# A minibinder for the ribosomal protein bS18-alanine N-acetyltransferase

A tryptophan juts from a helix of the [ribosomal protein bS18]-alanine N-acetyltransferase, offering a broad ring for a partner to cover. A 65-residue minibinder lays its helices over this patch and threads its N-terminal tail into a neighbouring cleft. All structures and binding changes described here are computational predictions, not experimental observations.

Target sequence: MELGRFRWWHIAEVLRIEQDLFGNEMWSPAMFWNELAQRHFYVVASDGEAVLGYAGLAVSPDEAWVQNIGVRRDAQRRGIGRSLLEALLAEADRRGIKQTLLEVAVDNAPAQRLYATYDFEPVGIRRGYYQPSNTDALVMMRNA

Starting binder: MPVRRSPRVIEDELYELFKGMSEEDARAYIRRQVRQVAPDMSSEEVRELVKFQMEVYYEVLRKRQ

A model of the two together, with the target as the first chain:
Amino acid sequence: MELGRFRWWHIAEVLRIEQDLFGNEMWSPAMFWNELAQRHFYVVASDGEAVLGYAGLAVSPDEAWVQNIGVRRDAQRRGIGRSLLEALLAEADRRGIKQTLLEVAVDNAPAQRLYATYDFEPVGIRRGYYQPSNTDALVMMRNA
Amino acid sequence: MPVRRSPRVIEDELYELFKGMSEEDARAYIRRQVRQVAPDMSSEEVRELVKFQMEVYYEVLRKRQ
Repeated sequence: MELGRFRWWHIAEVLRIEQDLFGNEMWSPAMFWNELAQRHFYVVASDGEAVLGYAGLAVSPDEAWVQNIGVRRDAQRRGIGRSLLEALLAEADRRGIKQTLLEVAVDNAPAQRLYATYDFEPVGIRRGYYQPSNTDALVMMRNA
Repeated sequence: MPVRRSPRVIEDELYELFKGMSEEDARAYIRRQVRQVAPDMSSEEVRELVKFQMEVYYEVLRKRQ
């Protein structure tokens, strides 16, 4: 497994992962294209030619937001999500960002536990954040 | 373990981006972004991608009318 820069030609395979993970709540092709156009920091995890996961970080002067982290279902529980998260946090650190935030479904306890091991703490709830499932999001923040 | 910002937040950002643009301005903006992101993409491929992404411009504006 290797980490590399997310290029426009990865979008098609990433969308297949999105479809499997999120169904009708997936990001659209245009959203990924816009992330690249905005020059947000995006990486892919791959095994040879196969994309196993992806992640992105939007950095502003005062804070950074984890835009997404996704890992192909058959590649989960292999530390790929952790590797992707670490790459985003390393970029935030390199940029001198003190606060990094993310939103995670309130019913996604495994993800919340993972983020807690990287010093993310709950700071709020966004009710009905994911639609149409009507799932709340926990907002978590890491202070560097 | 997937995490992501809500698609609705990202759609709202796209709407804010496009709401002040004419169709002509949006097309020029999208073409410029594609050329910056994919400098090696052929002109034919750029044209098809711009055409595809213009559907998003029409859709986000239509939804907010």

The tryptophan is the target's W33, flanked by P29, A30 and A37. The cleft is lined by the target's F22, W27, Q67 to I69, E103, Y129 and Y130. Every mutation is in the binder, and each mutant is made from, and compared with, the best design so far, called the current lead.

## The edge of the helical patch

V56I alters a valine in the binder's third helix that rests against the target's A30. Predicted affinity rises, and the mutant becomes the current lead. Isoleucine keeps that contact, and its extra carbon probably fills the space beside the small alanine better. The binder's Q36 also gains a hydrogen bond to the backbone of the target's A37.

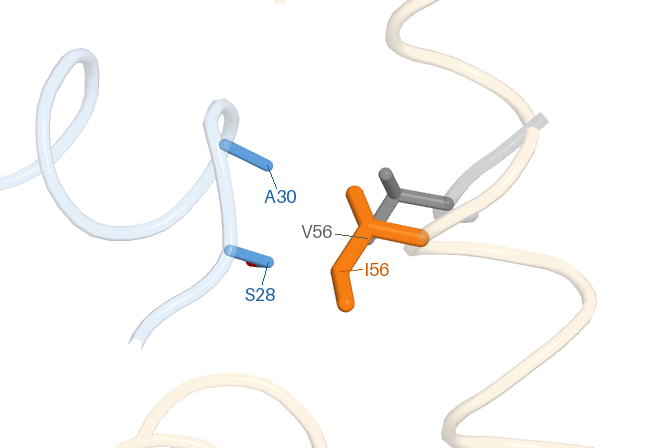
V56I beside the target's S28 and A30, with the old side chain gray, the new one orange and target residues blue. Throughout, dashed lines are the polar contacts of just the one model drawn; the text goes by what most predictions agree on, which may be fewer bonds.

## The tail and first helix

The next mutant combines M1S, R5K, P7A and L17I. M1 grazes the target's N108, A111 and Y115; R5 makes backbone hydrogen bonds with W27 and Q67 and a salt bridge with E103; P7 lies against W27 and M31; L17 has no steady contact. Predicted affinity rises, and all four are carried forward. S1 hydrogen-bonds through its backbone to the target's N108, K5 preserves the arginine's contacts, A7 keeps M31, and I17 just reaches N34 and Q38. The binder's R4 also switches its salt bridge from the target's E25 to E18. The tail may be better seated, but no single mutation can be credited.

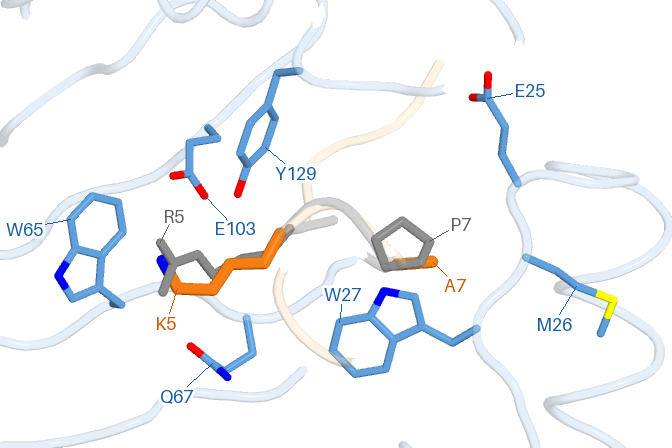
R5K and P7A near the target's W27, W65, Q67, E103 and Y129.

E11T replaces a glutamate that only brushes the target's M31. Predicted affinity falls, so E11 stays. Threonine makes the same faint contact, which leaves the loss unexplained at the interface. Its lower tendency to form helices is one possible cause.

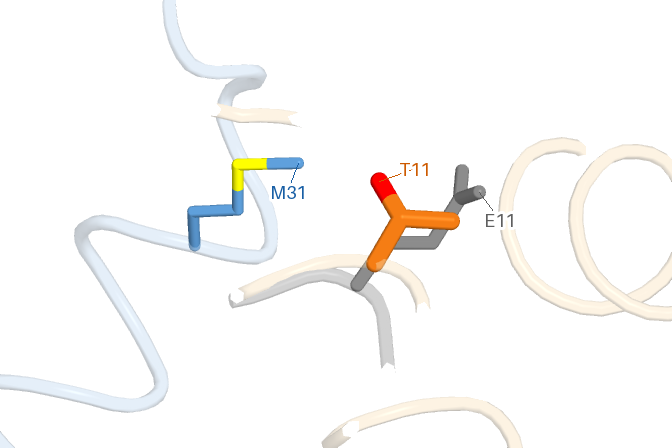
E11T next to the target's M31.

K5M changes the lysine that lies along the target's W65 and Q67 and pairs with E103, close to the like-charged R126. The result is a fall in predicted affinity, and lysine is retained. Methionine keeps the backbone hydrogen bonds but loses the salt bridge and the W65 contact. A positive charge near E103 seems worth more than any repulsion from R126 costs.

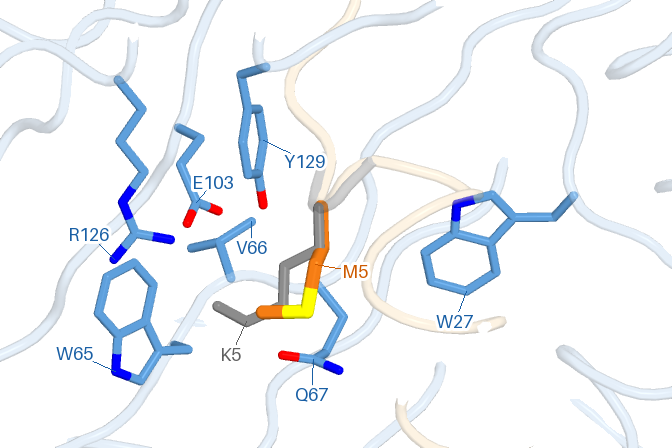
K5M among the target's W27, W65, Q67, E103 and R126.

## The helical patch and the mouth of the cleft

Q36F puts a ring in place of the second-helix glutamine that hydrogen-bonds to the backbone of the target's A37. Predicted affinity is essentially unchanged, and the current lead stands. Phenylalanine leans on the target's A37 and R39, while the binder's Y29 regains a hydrogen bond to the target's Q38. These gains may simply balance the lost bond.

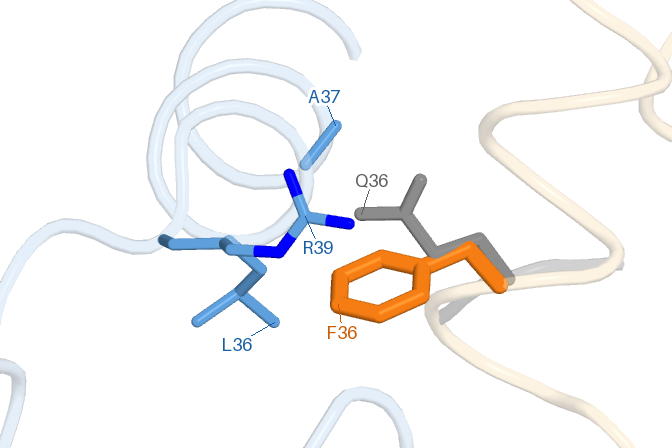
Q36F beside the target's L36, A37 and R39.

S6G, A38Q, L49K and I56A come together. S6 hydrogen-bonds with the target's Y129 and nestles against it and Y130; A38 touches W8 and W33, L49 covers W33, and I56 meets A30. Predicted affinity falls sharply, and none is kept. G6 retains only its backbone hydrogen bond, the new glutamine and lysine touch the target's W8 but not W33, and A56 scarcely reaches A30. Weakening both cleft and hydrophobic patch probably accounts for the loss, though the shares cannot be separated.

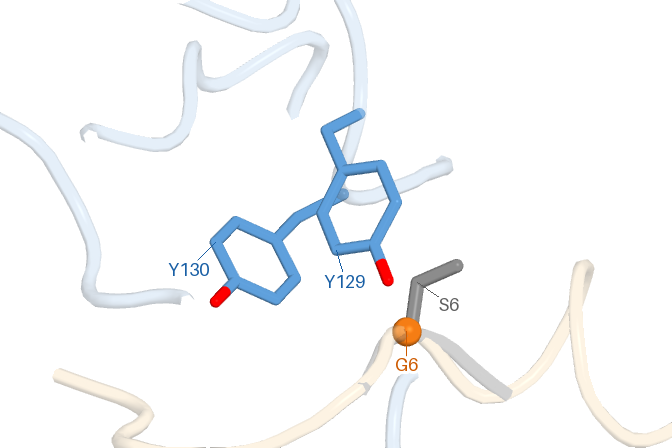
S6G at the target's Y129 and Y130.

L49Y alone changes the leucine lying on the target's W33. Predicted affinity drops steeply, and the mutant is set aside. Tyrosine still touches W33, but the binder's Q36 loses its hydrogen bond to the target's A37. The large, rigid ring may disturb how the helices sit, although the contacts hardly explain so large a loss.

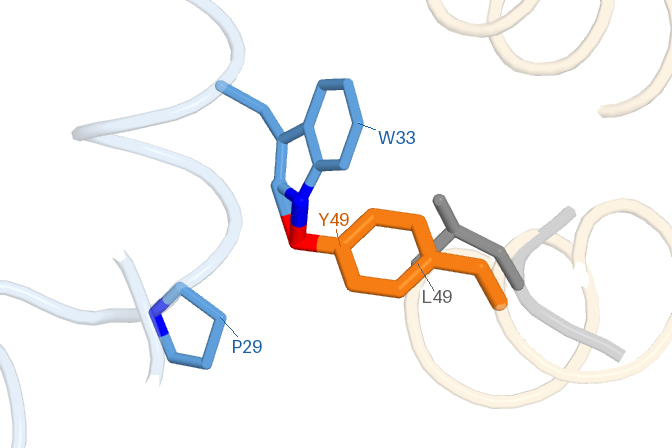
L49Y with the target's P29 and W33.

## In and around the cleft

R8E reverses the charge of a first-helix arginine that skims the target's G128, Y129 and Q131. Predicted affinity falls, and arginine remains. Glutamate keeps only a faint touch with Q131. Farther along, the binder's P2 loses the target's A105 and Y130, while its V3 gains L102, suggesting that a peripheral change can shift the tail.

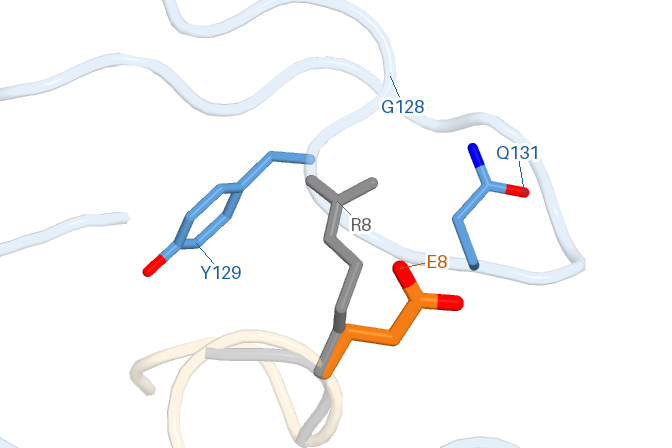
R8E near the target's G128, Y129 and Q131.

Another mutant carries S1H, R4Y, V9I and A38W. S1 bonds to the target's N108, V9 rests on Y129, and A38 touches W8 and W33. R4 pairs with the target's E18, lies against F22, W27 and N68, and makes backbone hydrogen bonds to E103 and Y130. Predicted affinity falls a long way, and the set is discarded. The binder can no longer be placed reliably, so new contacts are unknown. Losing the well-connected arginine is a plausible cause, as is crowding by the new tryptophan.

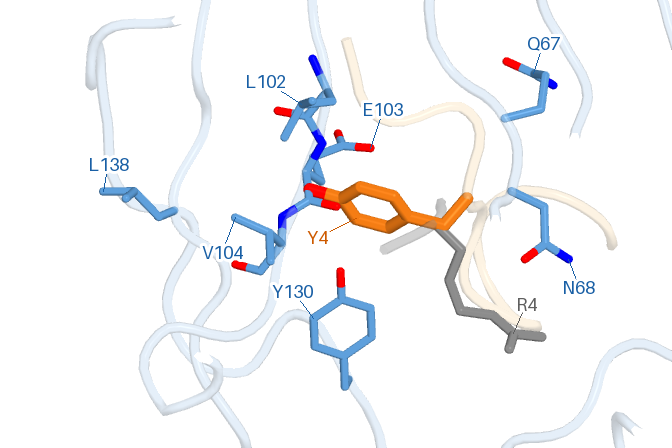
R4Y laid onto the earlier design's pose, among the target's Q67, N68, E103 and Y130.

V3P, A7L, A38I and L49V are tried together. V3 pairs its backbone with the target's I69 and contacts V104 and Y115; A7 touches M31, A38 touches W8 and W33, and L49 covers W33. There is a large fall in predicted affinity, and the current lead is unchanged. No dependable binding geometry emerges. Proline lacks a backbone NH and could disrupt the pairing with I69, but the other mutations may contribute.

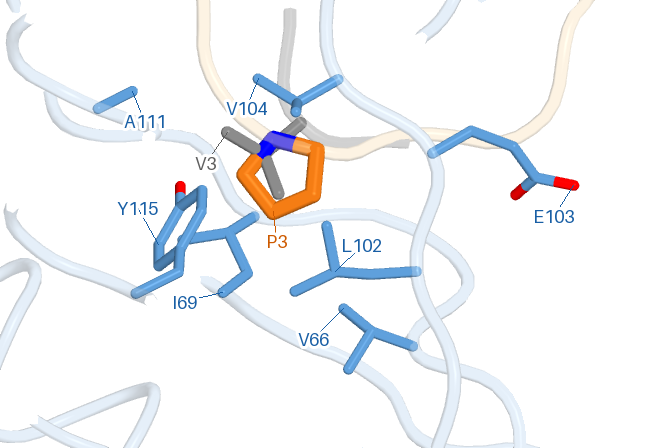
V3P near the target's I69, L102, V104 and Y115.

P2Y, V9L and E11K replace a proline set against the target's F22, A105 and Y130, a valine on Y129 and the glutamate grazing M31. Predicted affinity falls, so all three are dropped. L9 keeps the target's Y129 and K11 rests on M31, but Y2 moves to I69, G70, V71 and Q76. The binder's K5 loses its salt bridge with the target's E103, perhaps because the bulky tyrosine displaces the tail.

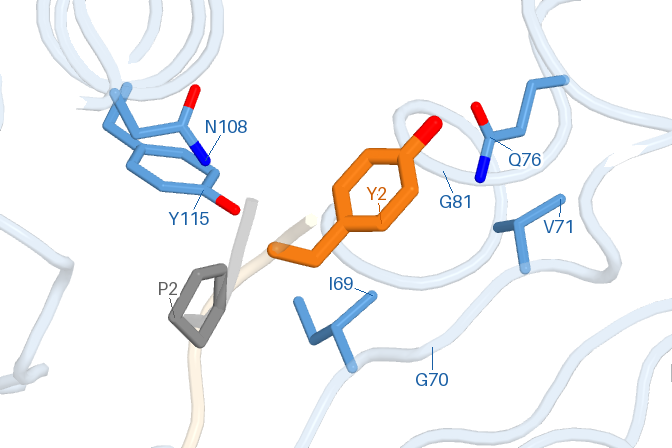
P2Y near the target's I69, G70, V71 and Q76, with the old binder laid onto the new pose.

## Across both surfaces

V3A, L49I and F52H change the valine against the target's V104 and Y115, the leucine on W33 and a phenylalanine on P29. Predicted affinity rises, making this the current lead. A3 keeps the backbone pairing with the target's I69, touches L102 and Y115, and adds a backbone hydrogen bond to Y115. I49 still covers W33, while H52 has no steady partner. The binder's R4 gains a hydrogen bond to the target's N68. A smaller residue may let the tail settle more closely, though no mutant isolates that effect.

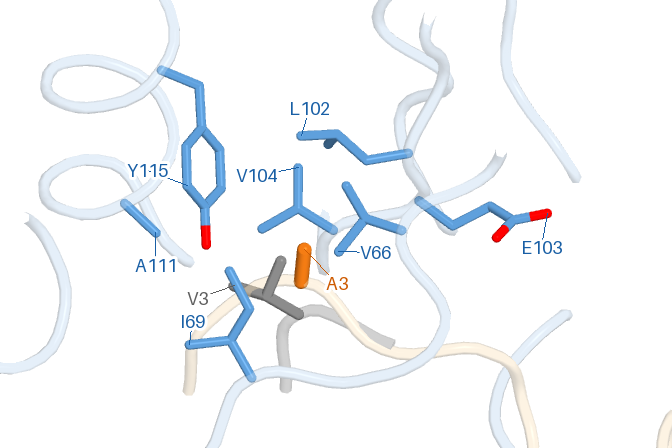
V3A among the target's I69, L102, V104 and Y115.

S6G, D40E and Q53L alter the serine held by the target's Y129 and Y130, an aspartate with no steady contact, and a glutamine against A30 and W33. Predicted affinity holds about level, and the mutant is not adopted. G6 again keeps only its backbone bond to Y129. E40 hydrogen-bonds to the target's W8, and L53 spans P29, A30 and W33. Gains and losses may cancel.

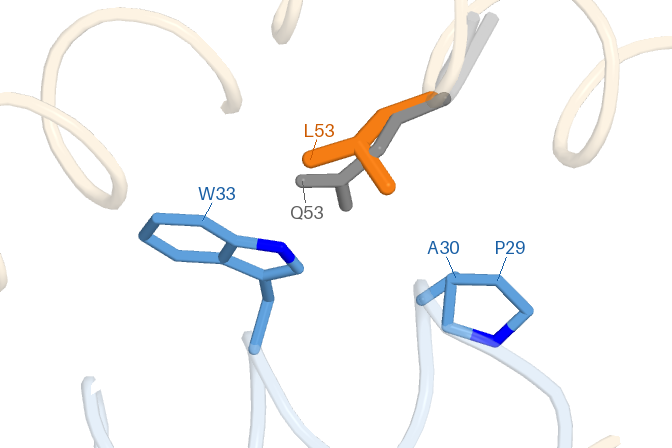
Q53L over the target's P29, A30 and W33.

## Where the tail meets the first helix

S6M lengthens the serine tucked against the target's Y129 and Y130. Predicted affinity plunges, and serine stays. The model finds no trustworthy placement for the binder. Methionine cannot replace the hydroxyl's hydrogen bond to the Y129 backbone and is probably too large for the space.

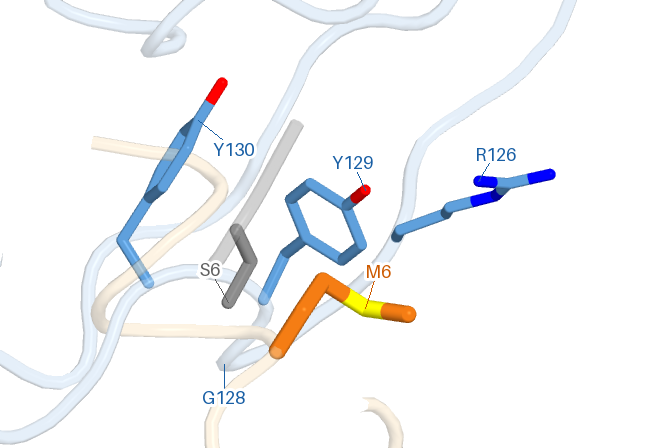
S6M laid onto the earlier design's pose, beside the target's R126, G128, Y129 and Y130.

K5E reverses the charge of the lysine, which in the current lead contacts the target's Q67 and makes backbone bonds to it and W27. Predicted affinity falls heavily, and the mutation is rejected. The bound arrangement is again uncertain. Although the lysine no longer shows a steady salt bridge, repulsion between glutamate and the target's nearby E103 would fit both this loss and the milder one with neutral methionine.

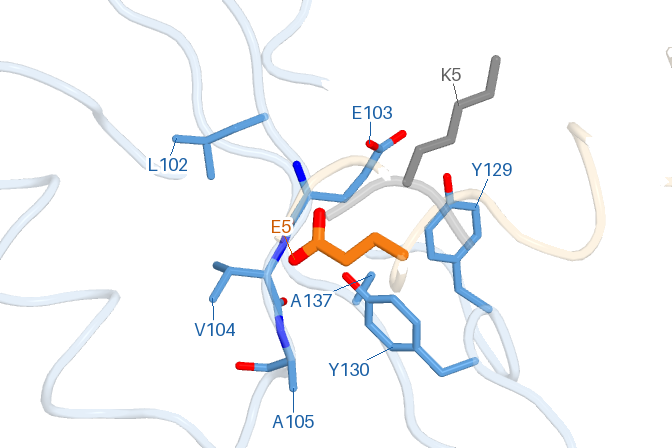
K5E laid onto the earlier design's pose, near the target's E103, Y129 and Y130.

## The helices over W33

L14F, V34T, Q36M and V37L form one mutant. L14 brushes the target's M31 and N34, V34 touches W33, Q36 bonds to the A37 backbone, and V37 sits among W8, W33, L36 and A37. A large drop in predicted affinity follows, and none is carried forward. F14 meets the target's N34, but T34 and M36 have no steady contacts, and L37 shifts to the target's Q38. The binder's A38 also leaves W33. Together the mutations appear to lift the second helix off the tryptophan.

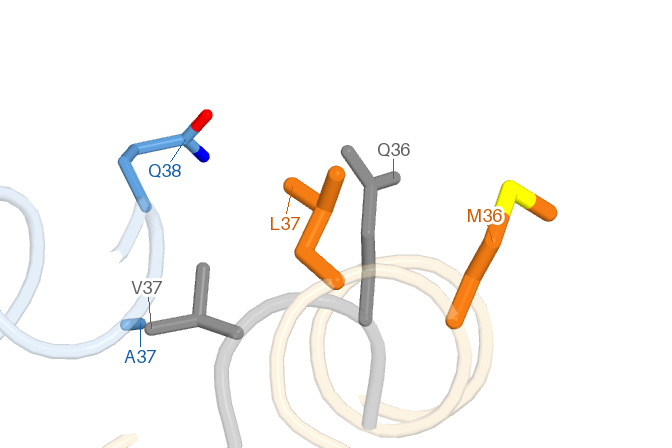
V37L and Q36M near the target's A37 and Q38, with the old binder laid onto the new pose.

Q53L on its own replaces the glutamine against the target's A30 and W33. Predicted affinity rises, and the mutation is kept. Leucine holds both contacts and adds P29, probably suiting this nonpolar surface better than an amide does. The binder's H52 now reaches the target's P29, and its A7 reaches W27. By inference, S6G, D40E or both offset this benefit in the earlier combination.

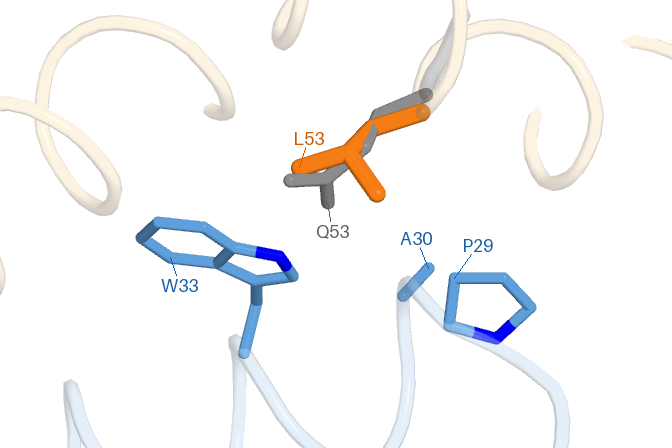
Q53L against the target's P29, A30 and W33.

## The whole interface

The Q53L mutant is the best design overall, with a confidently modelled interface and a predicted affinity far above that of the starting binder.

Final binder: SPARKSARVIEDELYEIFKGMSEEDARAYIRRQVRQVAPDMSSEEVREIVKHLMEIYYEVLRKRQ

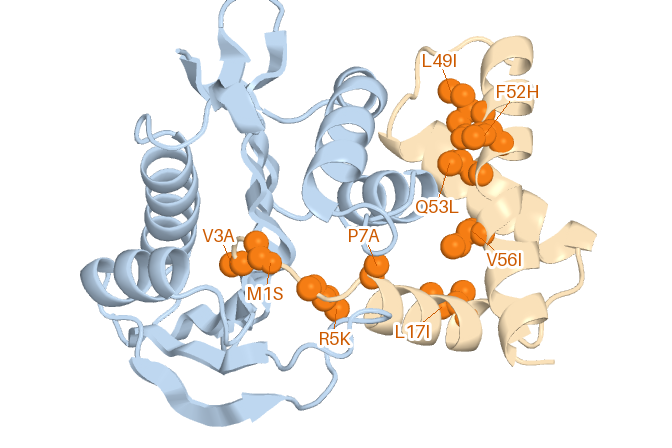
The final complex, with the target pale blue, the binder pale orange and side chains that differ from the start shown as orange spheres.

In the cleft, the predictions favor an extended tail whose backbone bonds to the target's W27, Q67, I69 and E103. The preferred tail has compact residues at binder positions 2 and 3, arginine at 4 reaching the target's E18, a positive side chain at 5, and serine at 6 against Y129 and Y130. Neutral or acidic replacements at 5, bulk at 6, glutamate at 8 and threonine at 11 are best avoided. Tyrosine at 2 or 4 and proline at 3 are suspect, though tested only in combinations.

Over the target's W33, P29 and A30, the predictions favor a close aliphatic cover: valines at binder positions 34 and 37, alanine at 38, leucine or isoleucine at 49, leucine at 53 and isoleucine at 56. Position 36, at the rim, tolerates glutamine or phenylalanine. They disfavor tyrosine at 49 and combinations that pull this cover away from the tryptophan.